# Reshaping a minibinder for an N-acetyltransferase

The target is the [ribosomal protein bS18]-alanine N-acetyltransferase of Loigolactobacillus: MKIWQPEKTLLIAQAETLAATCYHLAMAGYRDGSPWSVATFTSNLQAAQQHYLFLKQGDTLCGFLSYSQVLDEIEITNIVVAPAWQQQGWAWFLWQEWLASLPSAQLFLEVRASNTPAYQLYQKLGFTVIGRRKAYYQVPVEDAILMKKEWKVQ

The starting design is a 77-residue minibinder: MSPAEEVRELIEEAEEAIEKGPSSKEARRLARESFRLYWKYKAKDEPALKTPEFMKRLEQLKQLADELYNIALELAQ

A model of the two together, with the target as the first chain:
Amino acid sequence: MKIWQPEKTLLIAQAETLAATCYHLAMAGYRDGSPWSVATFTSNLQAAQQHYLFLKQGDTLCGFLSYSQVLDEIEITNIVVAPAWQQQGWAWFLWQEWLASLPSAQLFLEVRASNTPAYQLYQKLGFTVIGRRKAYYQVPVEDAILMKKEWKVQ
Amino acid sequence: MSPAEEVRELIEEAEEAIEKGPSSKEARRLARESFRLYWKYKAKDEPALKTPEFMKRLEQLKQLADELYNIALELAQ
Repeated sequence: MKIWQPEKTLLIAQAETLAATCYHLAMAGYRDGSPWSVATFTSNLQAAQQHYLFLKQGDTLCGFLSYSQVLDEIEITNIVVAPAWQQQGWAWFLWQEWLASLPSAQLFLEVRASNTPAYQLYQKLGFTVIGRRKAYYQVPVEDAILMKKEWKVQ
Repeated sequence: MSPAEEVRELIEEAEEAIEKGPSSKEARRLARESFRLYWKYKAKDEPALKTPEFMKRLEQLKQLADELYNIALELAQ
């Protein structure tokens, strides 16, 4: 298992193929299926501010983390690991390798208020609560917990 | 706040900031928040979020996000 972070030019050139893969990973890996269509992933892969980091074993993509970056402000948009690789430390590996690749930055994310496992993971990663968005999620209706991490390169 | 109101308010904030000349920190924040809101609603399937009017507003928000992104890059030089 290794990390693959394609450059934006490759993401744009292969956007439809990679979007189909991301859609499949999200359909299988998220409890409620993919939050995005193939078309939405295609558009997101082509956006200048968007970056993708993949877990790869051989020629197989096993998970990904995507994020929006505006200079030193970063918003995590998706993180998913395929079911066959879940609960084996690969999400933690993906996070650690991603953090190590970043310049100093402020990292932001949202998590369902009821998603205790994800919340606890983010606390271990050094995220702290900065707020709450009422009724942010819609199926089912639920608040989001807003979290922020200051990341400094040593 | 409804999705339409949320998008409209952020468009107004972004337009005002661009007109007045935002600080570097303000441009970065508004770009990040505008991209976040754009992708949030772009991904939704609800019929009310697929009307021509809402989709036009959502694309306007993305154009402002792209503009704020470029302003942030220029101010960082």

The target's site includes a hydrophobic patch (V70, L71) near Q49, an acidic stretch (D72, E73, E75, E110) bordered by R133 and Y136, and a helix face (T40, S43, N44) beside W36. The binder lays its second helix across these, supported by its third.

All structures and binding changes here are computed, and none is confirmed by measurement. Each mutant is built from the best design so far, the baseline, and compared with it.

## 1. K25R/R28S/A43E/Y69L

Binder R28 forms a salt bridge with target D72, and K25 grazes target E73. Binder A43 rests on target W36, and Y69 on target Q49 and V70. These edits probably impair binding greatly.

The new E43 hydrogen-bonds to target S37 and T40, but S28 loses the salt bridge and L69 loses target Q49. Those losses likely outweigh the gain.

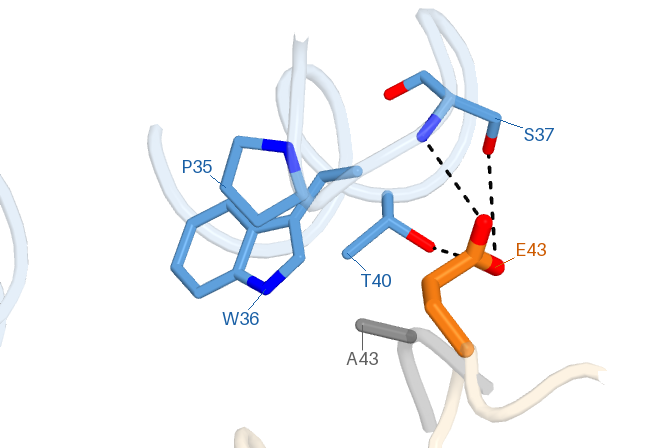
A43E near target W36, S37 and T40, with the old side chain gray, the new one orange and target residues blue. In every panel, a dashed line is a polar contact in that particular model; the discussion ignores those that don't recur across predictions.

## 2. F35Y/K40H

Binder F35 lies against target Q49 and V70, and K40 against target Y136. Given F35Y/K40H, the mutant is expected to surpass the baseline in binding.

Both keep their packing and add a hydrogen bond, Y35 to target Q49 and H40 to the backbone of target Y136. Either bond could explain the gain. Both edits carry forward.

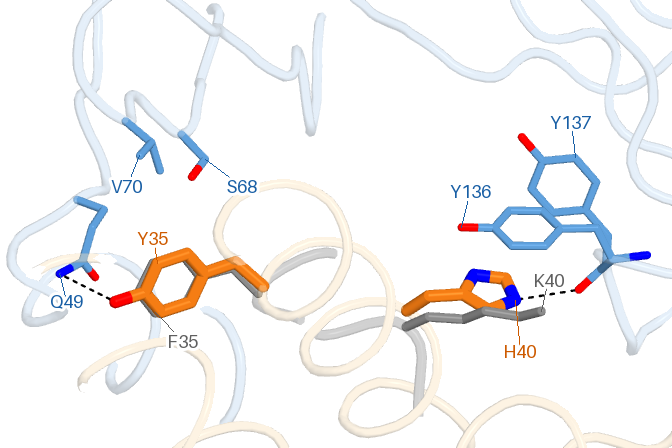
F35Y/K40H beside target Q49, V70 and Y136.

## 3. R32K/E33I/R36M/E46D

Salt bridges link binder R32 to target E73 and E75, binder E33 to target R133, and binder R36 to target E110. Binder E46 touches target Q138. Compared with the baseline, these edits produce looser predicted binding.

Of those bridges, only the one from position 32 to target E75 survives, and D46 loses steady contact. A new bridge from binder E6 to target R133 apparently cannot compensate.

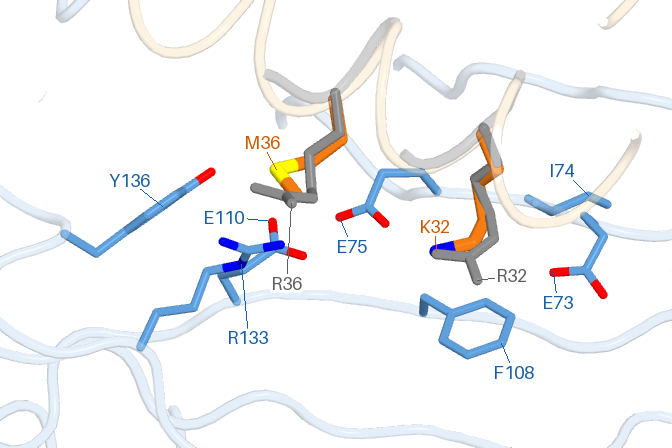
R32K/R36M among target E73, E75, E110 and R133.

## 4. R32K/R36I/D66M/Y69F

The two binder arginines engage the acidic stretch, while binder D66 brushes target Q49 and Y69 sits against it. The edits probably weaken binding sharply.

The mutant cannot be placed reliably, so its contacts are unknown. Putting hydrophobic isoleucine opposite the target's carboxylates is one plausible cost.

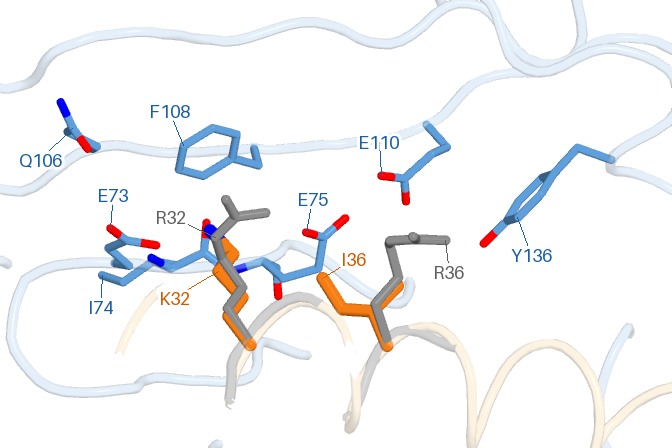
R32K/R36I, laid onto the baseline's pose, near target E73, E75 and E110.

## 5. R28H/R32I/K42Q/D66L

Binder R28 and R32 pair with target acids, while K42 and D66 lightly touch target T40 and Q49, respectively. Given these edits, binding is expected to fall far short of the baseline.

No dependable bound arrangement emerges. Removing both arginines likely takes away much of the attraction to the acidic stretch.

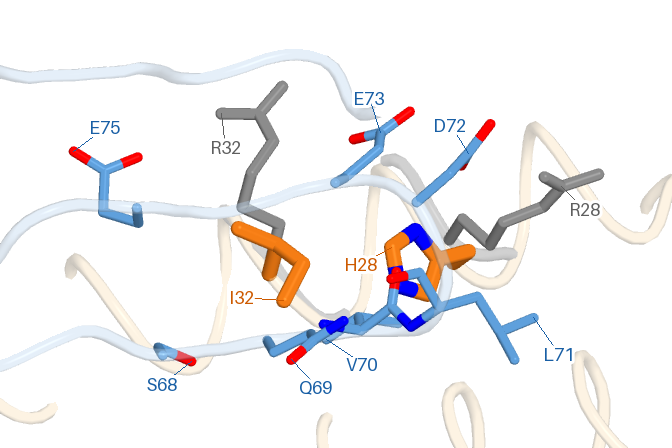
R28H/R32I with target D72, E73 and E75.

## 6. R28N/R32Q

Only these two binder arginines change, the partners of target D72, E73 and E75. The pair of edits produces much looser predicted binding.

Both amides find hydrogen bonds, N28 to the backbone of target V70 and Q32 to target S68 and the E73 backbone. However, the salt bridges vanish, and binder A31 and Y35 leave target V70. Shorter, neutral groups seem to be poor substitutes for arginine here.

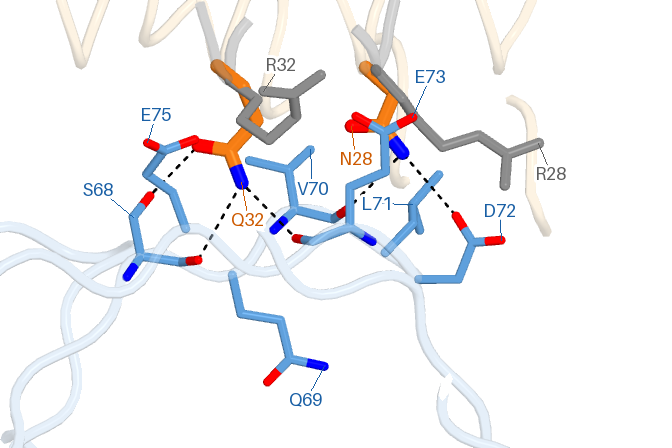
R28N/R32Q along target S68, V70, D72 and E73.

## 7. R32A/W39T/A43Y/E46F

Binder R32 bridges to target E73 and E75, and W39 spans target W36, T40, S43 and N44. Binder A43 and E46 touch target W36 and Q138, respectively. This combination probably impairs binding severely.

A32 makes no salt bridge, T39 keeps only target W36, and F46 hardly reaches the target. Although Y43 adds target T40, shrinking two large interface residues likely costs more.

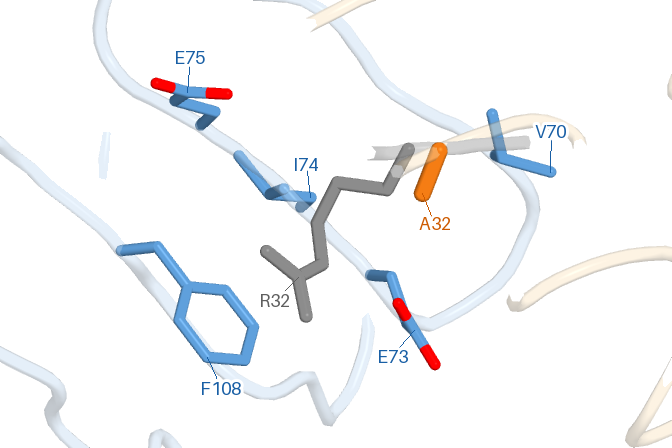
R32A opposite target E73, E75 and F108.

## 8. A31F/K42F/L49F/L73E

Binder A31 touches target V70, K42 grazes target T40, L49 has no steady partner, and L73 leans on target L71. Given these edits, the mutant is expected to bind better than the baseline.

Binder F31 now covers target Q49 as well as V70, and F42 rests on target T40 and S43. Binder Y35 gains a hydrogen bond to the backbone of target Q49, and Y69 also bonds to that residue. The binder's F49 and E73 make only glancing contact, and its R32 loses the bridge to target E75.

Broader aromatic packing may drive the gain, though no edit is isolated. All four carry forward.

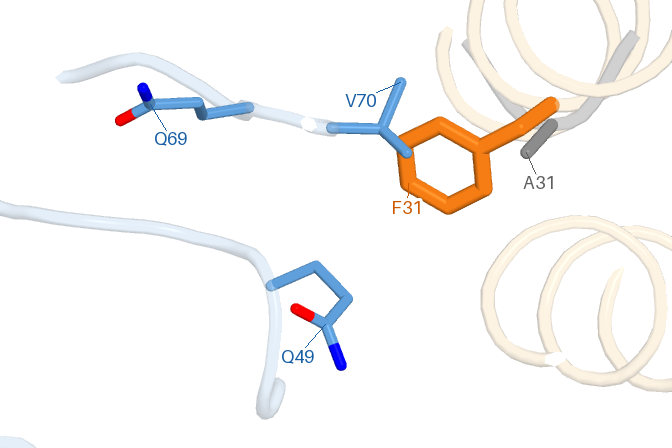
A31F beside target Q49, Q69 and V70.

## 9. R32W/A43M

Binder R32 still pairs with target E73, and A43 sits against target W36. Relative to the baseline, these edits give far weaker predicted binding.

The mutant's position on the target is uncertain. Tryptophan removes a charge, and either bulky replacement could crowd the interface.

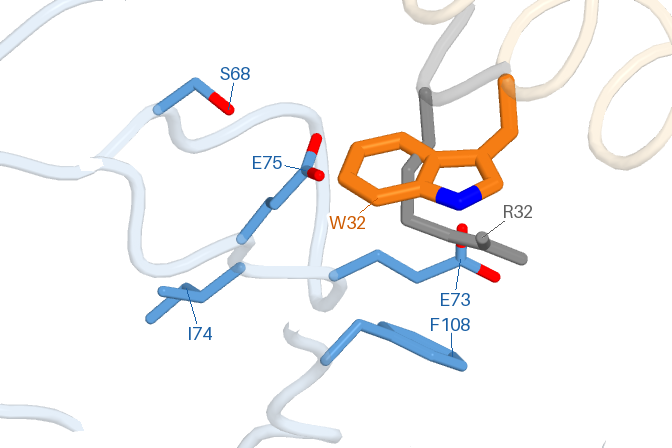
R32W near target E73, E75 and F108.

## 10. R36L/F42M/Y69L/E73K

Binder R36 bridges to target E110 and hydrogen-bonds to target Y136. Binder F42 covers target T40 and S43, Y69 bonds to target Q49, and the binder's E73 skims target L71. The edits probably harm binding greatly.

Both leucines retain packing but lose the polar bonds, while M42 and K73 make only faint contact. Hydrophobic contact alone appears insufficient.

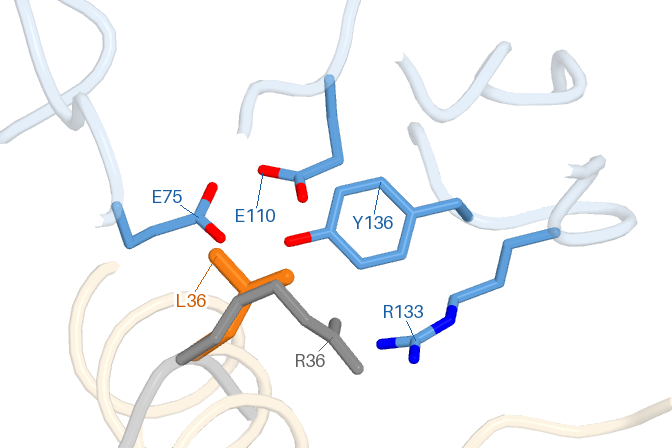
R36L with target E75, E110, R133 and Y136.

## 11. R32Q/Y35R/F42A/Y69F

Binder R32 pairs with target E73, both tyrosines hydrogen-bond to target Q49, and F42 lies on the target helix. Given these edits, binding is expected to drop far below the baseline.

There is no trustworthy model of the complex. A salt bridge, hydrogen bonds and aromatic packing are all at risk, so the cause cannot be narrowed down.

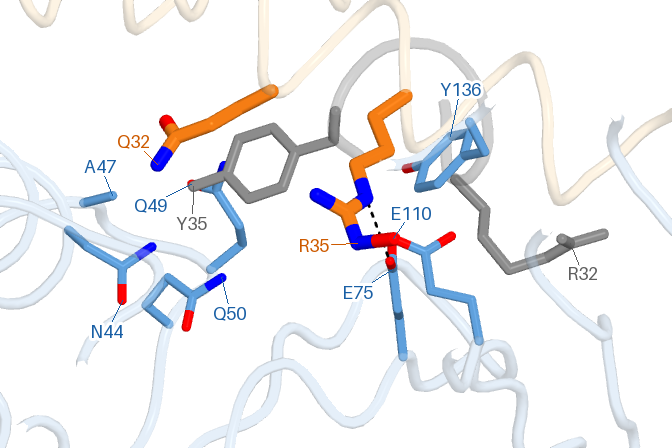
R32Q/Y35R with target Q49, Q50, E75 and E110.

## 12. R28H/Y69D

Binder R28 and Y69 both touch target V70, and they bond to target D72 and Q49, respectively. Swapping them produces much looser predicted binding.

The placement is again unreliable. Histidine is shorter than arginine and mostly neutral, while aspartate likely suits the hydrophobic patch poorly.

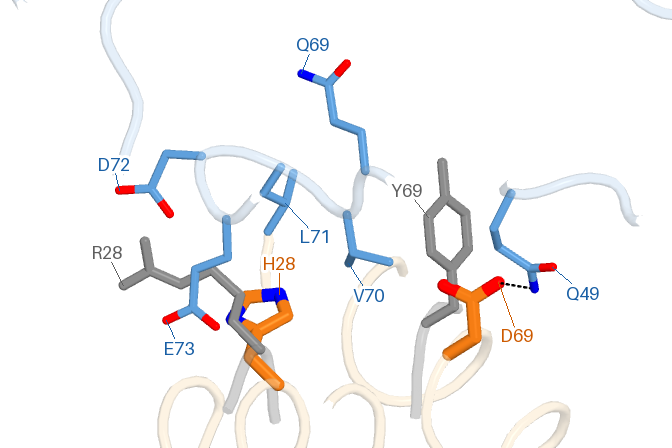
R28H/Y69D around target Q49, V70 and D72.

## 13. R36A/Y69M

Binder R36 bonds to target E110 and Y136, and Y69 to target Q49. R36A/Y69M probably impairs binding.

A36 touches only target E75, and M69 keeps its packing without the hydrogen bond. Binder E33 also loses its bridge to target R133. The missing polar links likely explain the decline, even though binder R32 regains its bridge to target E75.

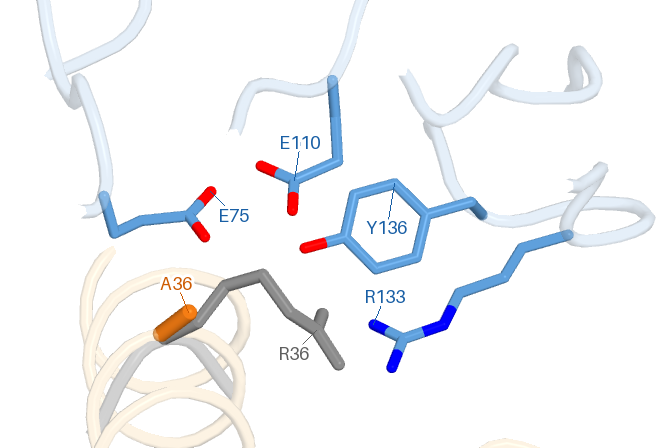
R36A near target E75, E110, R133 and Y136.

## 14. R29W/E33D/R36K/F42Y

Binder R29 brushes target E73, E33 pairs with target R133, R36 bonds to target E110 and Y136, and F42 covers target T40 and S43. Given these edits, the mutant is expected to trail the baseline in binding.

K36 bridges to target E75 and E110 but misses Y136, and Y42 adds a hydrogen bond to target S43. Neither W29 nor D33 holds a steady contact, and binder Y35 and Y69 lose hydrogen bonds to target Q49. Reach and geometry seem to matter even when charge is conserved.

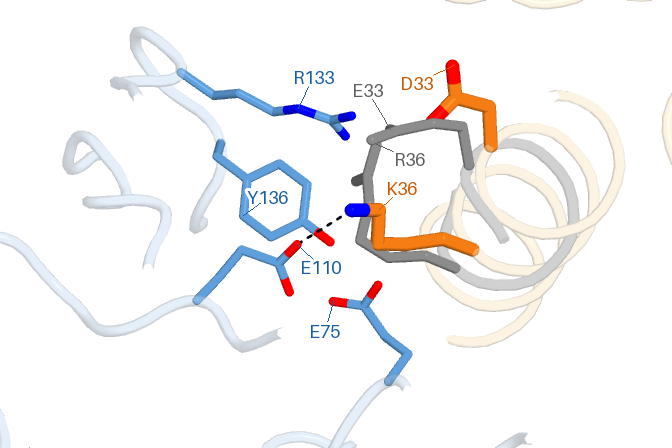
E33D/R36K beside target E75, E110, R133 and Y136.

## 15. S24G/S34G/E46L/Y69H

Neither binder serine has a steady target contact. Binder E46 skims target Q138 and V139, and Y69 bonds to target Q49. Against the baseline, these edits produce far looser predicted binding.

The contacts do not explain this, since H69 keeps the tyrosine's interactions and L46 packs more closely. Two flexible glycines may destabilize the binder's second helix.

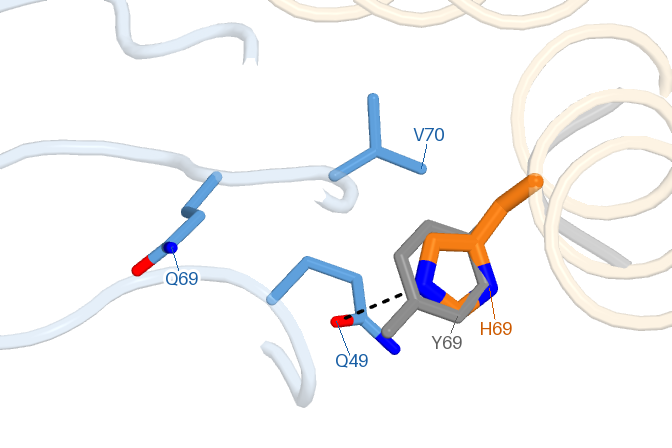
Y69H next to target Q49, Q69 and V70.

## 16. W39N/F49Y

Binder W39 lies across target S43, N44 and A47, while F49 grazes target Q138. W39N/F49Y probably reduces binding greatly.

The complex cannot be modelled with confidence. Losing tryptophan's broad ring is the likelier cause, as the other edit is conservative and peripheral.

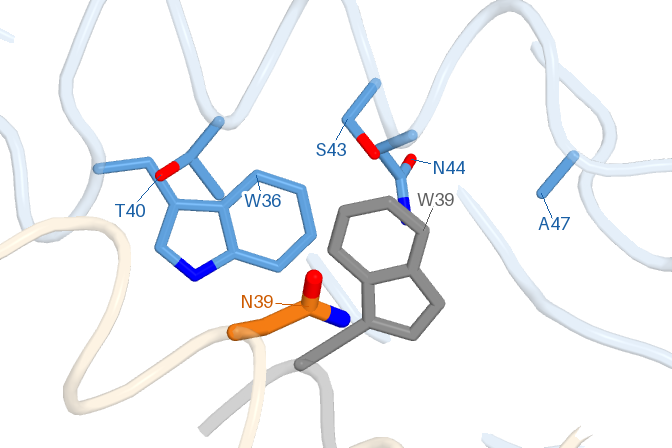
W39N with target T40, S43, N44 and A47.

## The final design

Mutant 8 is the overall best, with far better predicted binding than the start. It carries A31F/F35Y/K40H/K42F/L49F/L73E.

Its sequence is: MSPAEEVRELIEEAEEAIEKGPSSKEARRLFRESYRLYWHYFAKDEPAFKTPEFMKRLEQLKQLADELYNIAEELAQ

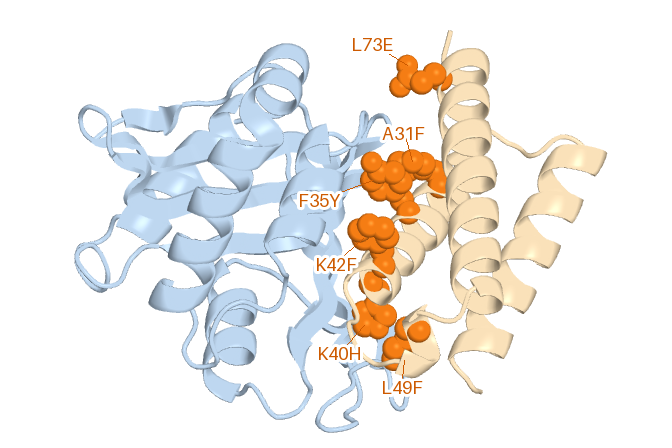
The final complex, with the target pale blue, the binder pale orange and side chains that differ from the start as orange spheres.

## What this target wants

The predictions favor arginines at binder positions 28, 32 and 36, paired with target D72, E73 and E110, and a glutamate at 33 that reaches target R133. Because edits come in groups, each position's role is inferred. The most direct evidence on charge concerns binder R28 and R32 together.

Around those charges, the predictions favor aromatic rings. Binder F31 covers target Q49 and V70, while binder W39 and F42 cover the target helix. Rings that also hydrogen-bond suit the remaining spots, with binder Y35 and Y69 at target Q49 and binder H40 at the backbone of target Y136.

The predictions argue against replacing the arginines, even with lysine, and against shrinking binder W39, giving up the bonds to target Q49 or putting glycines in the main binding helix.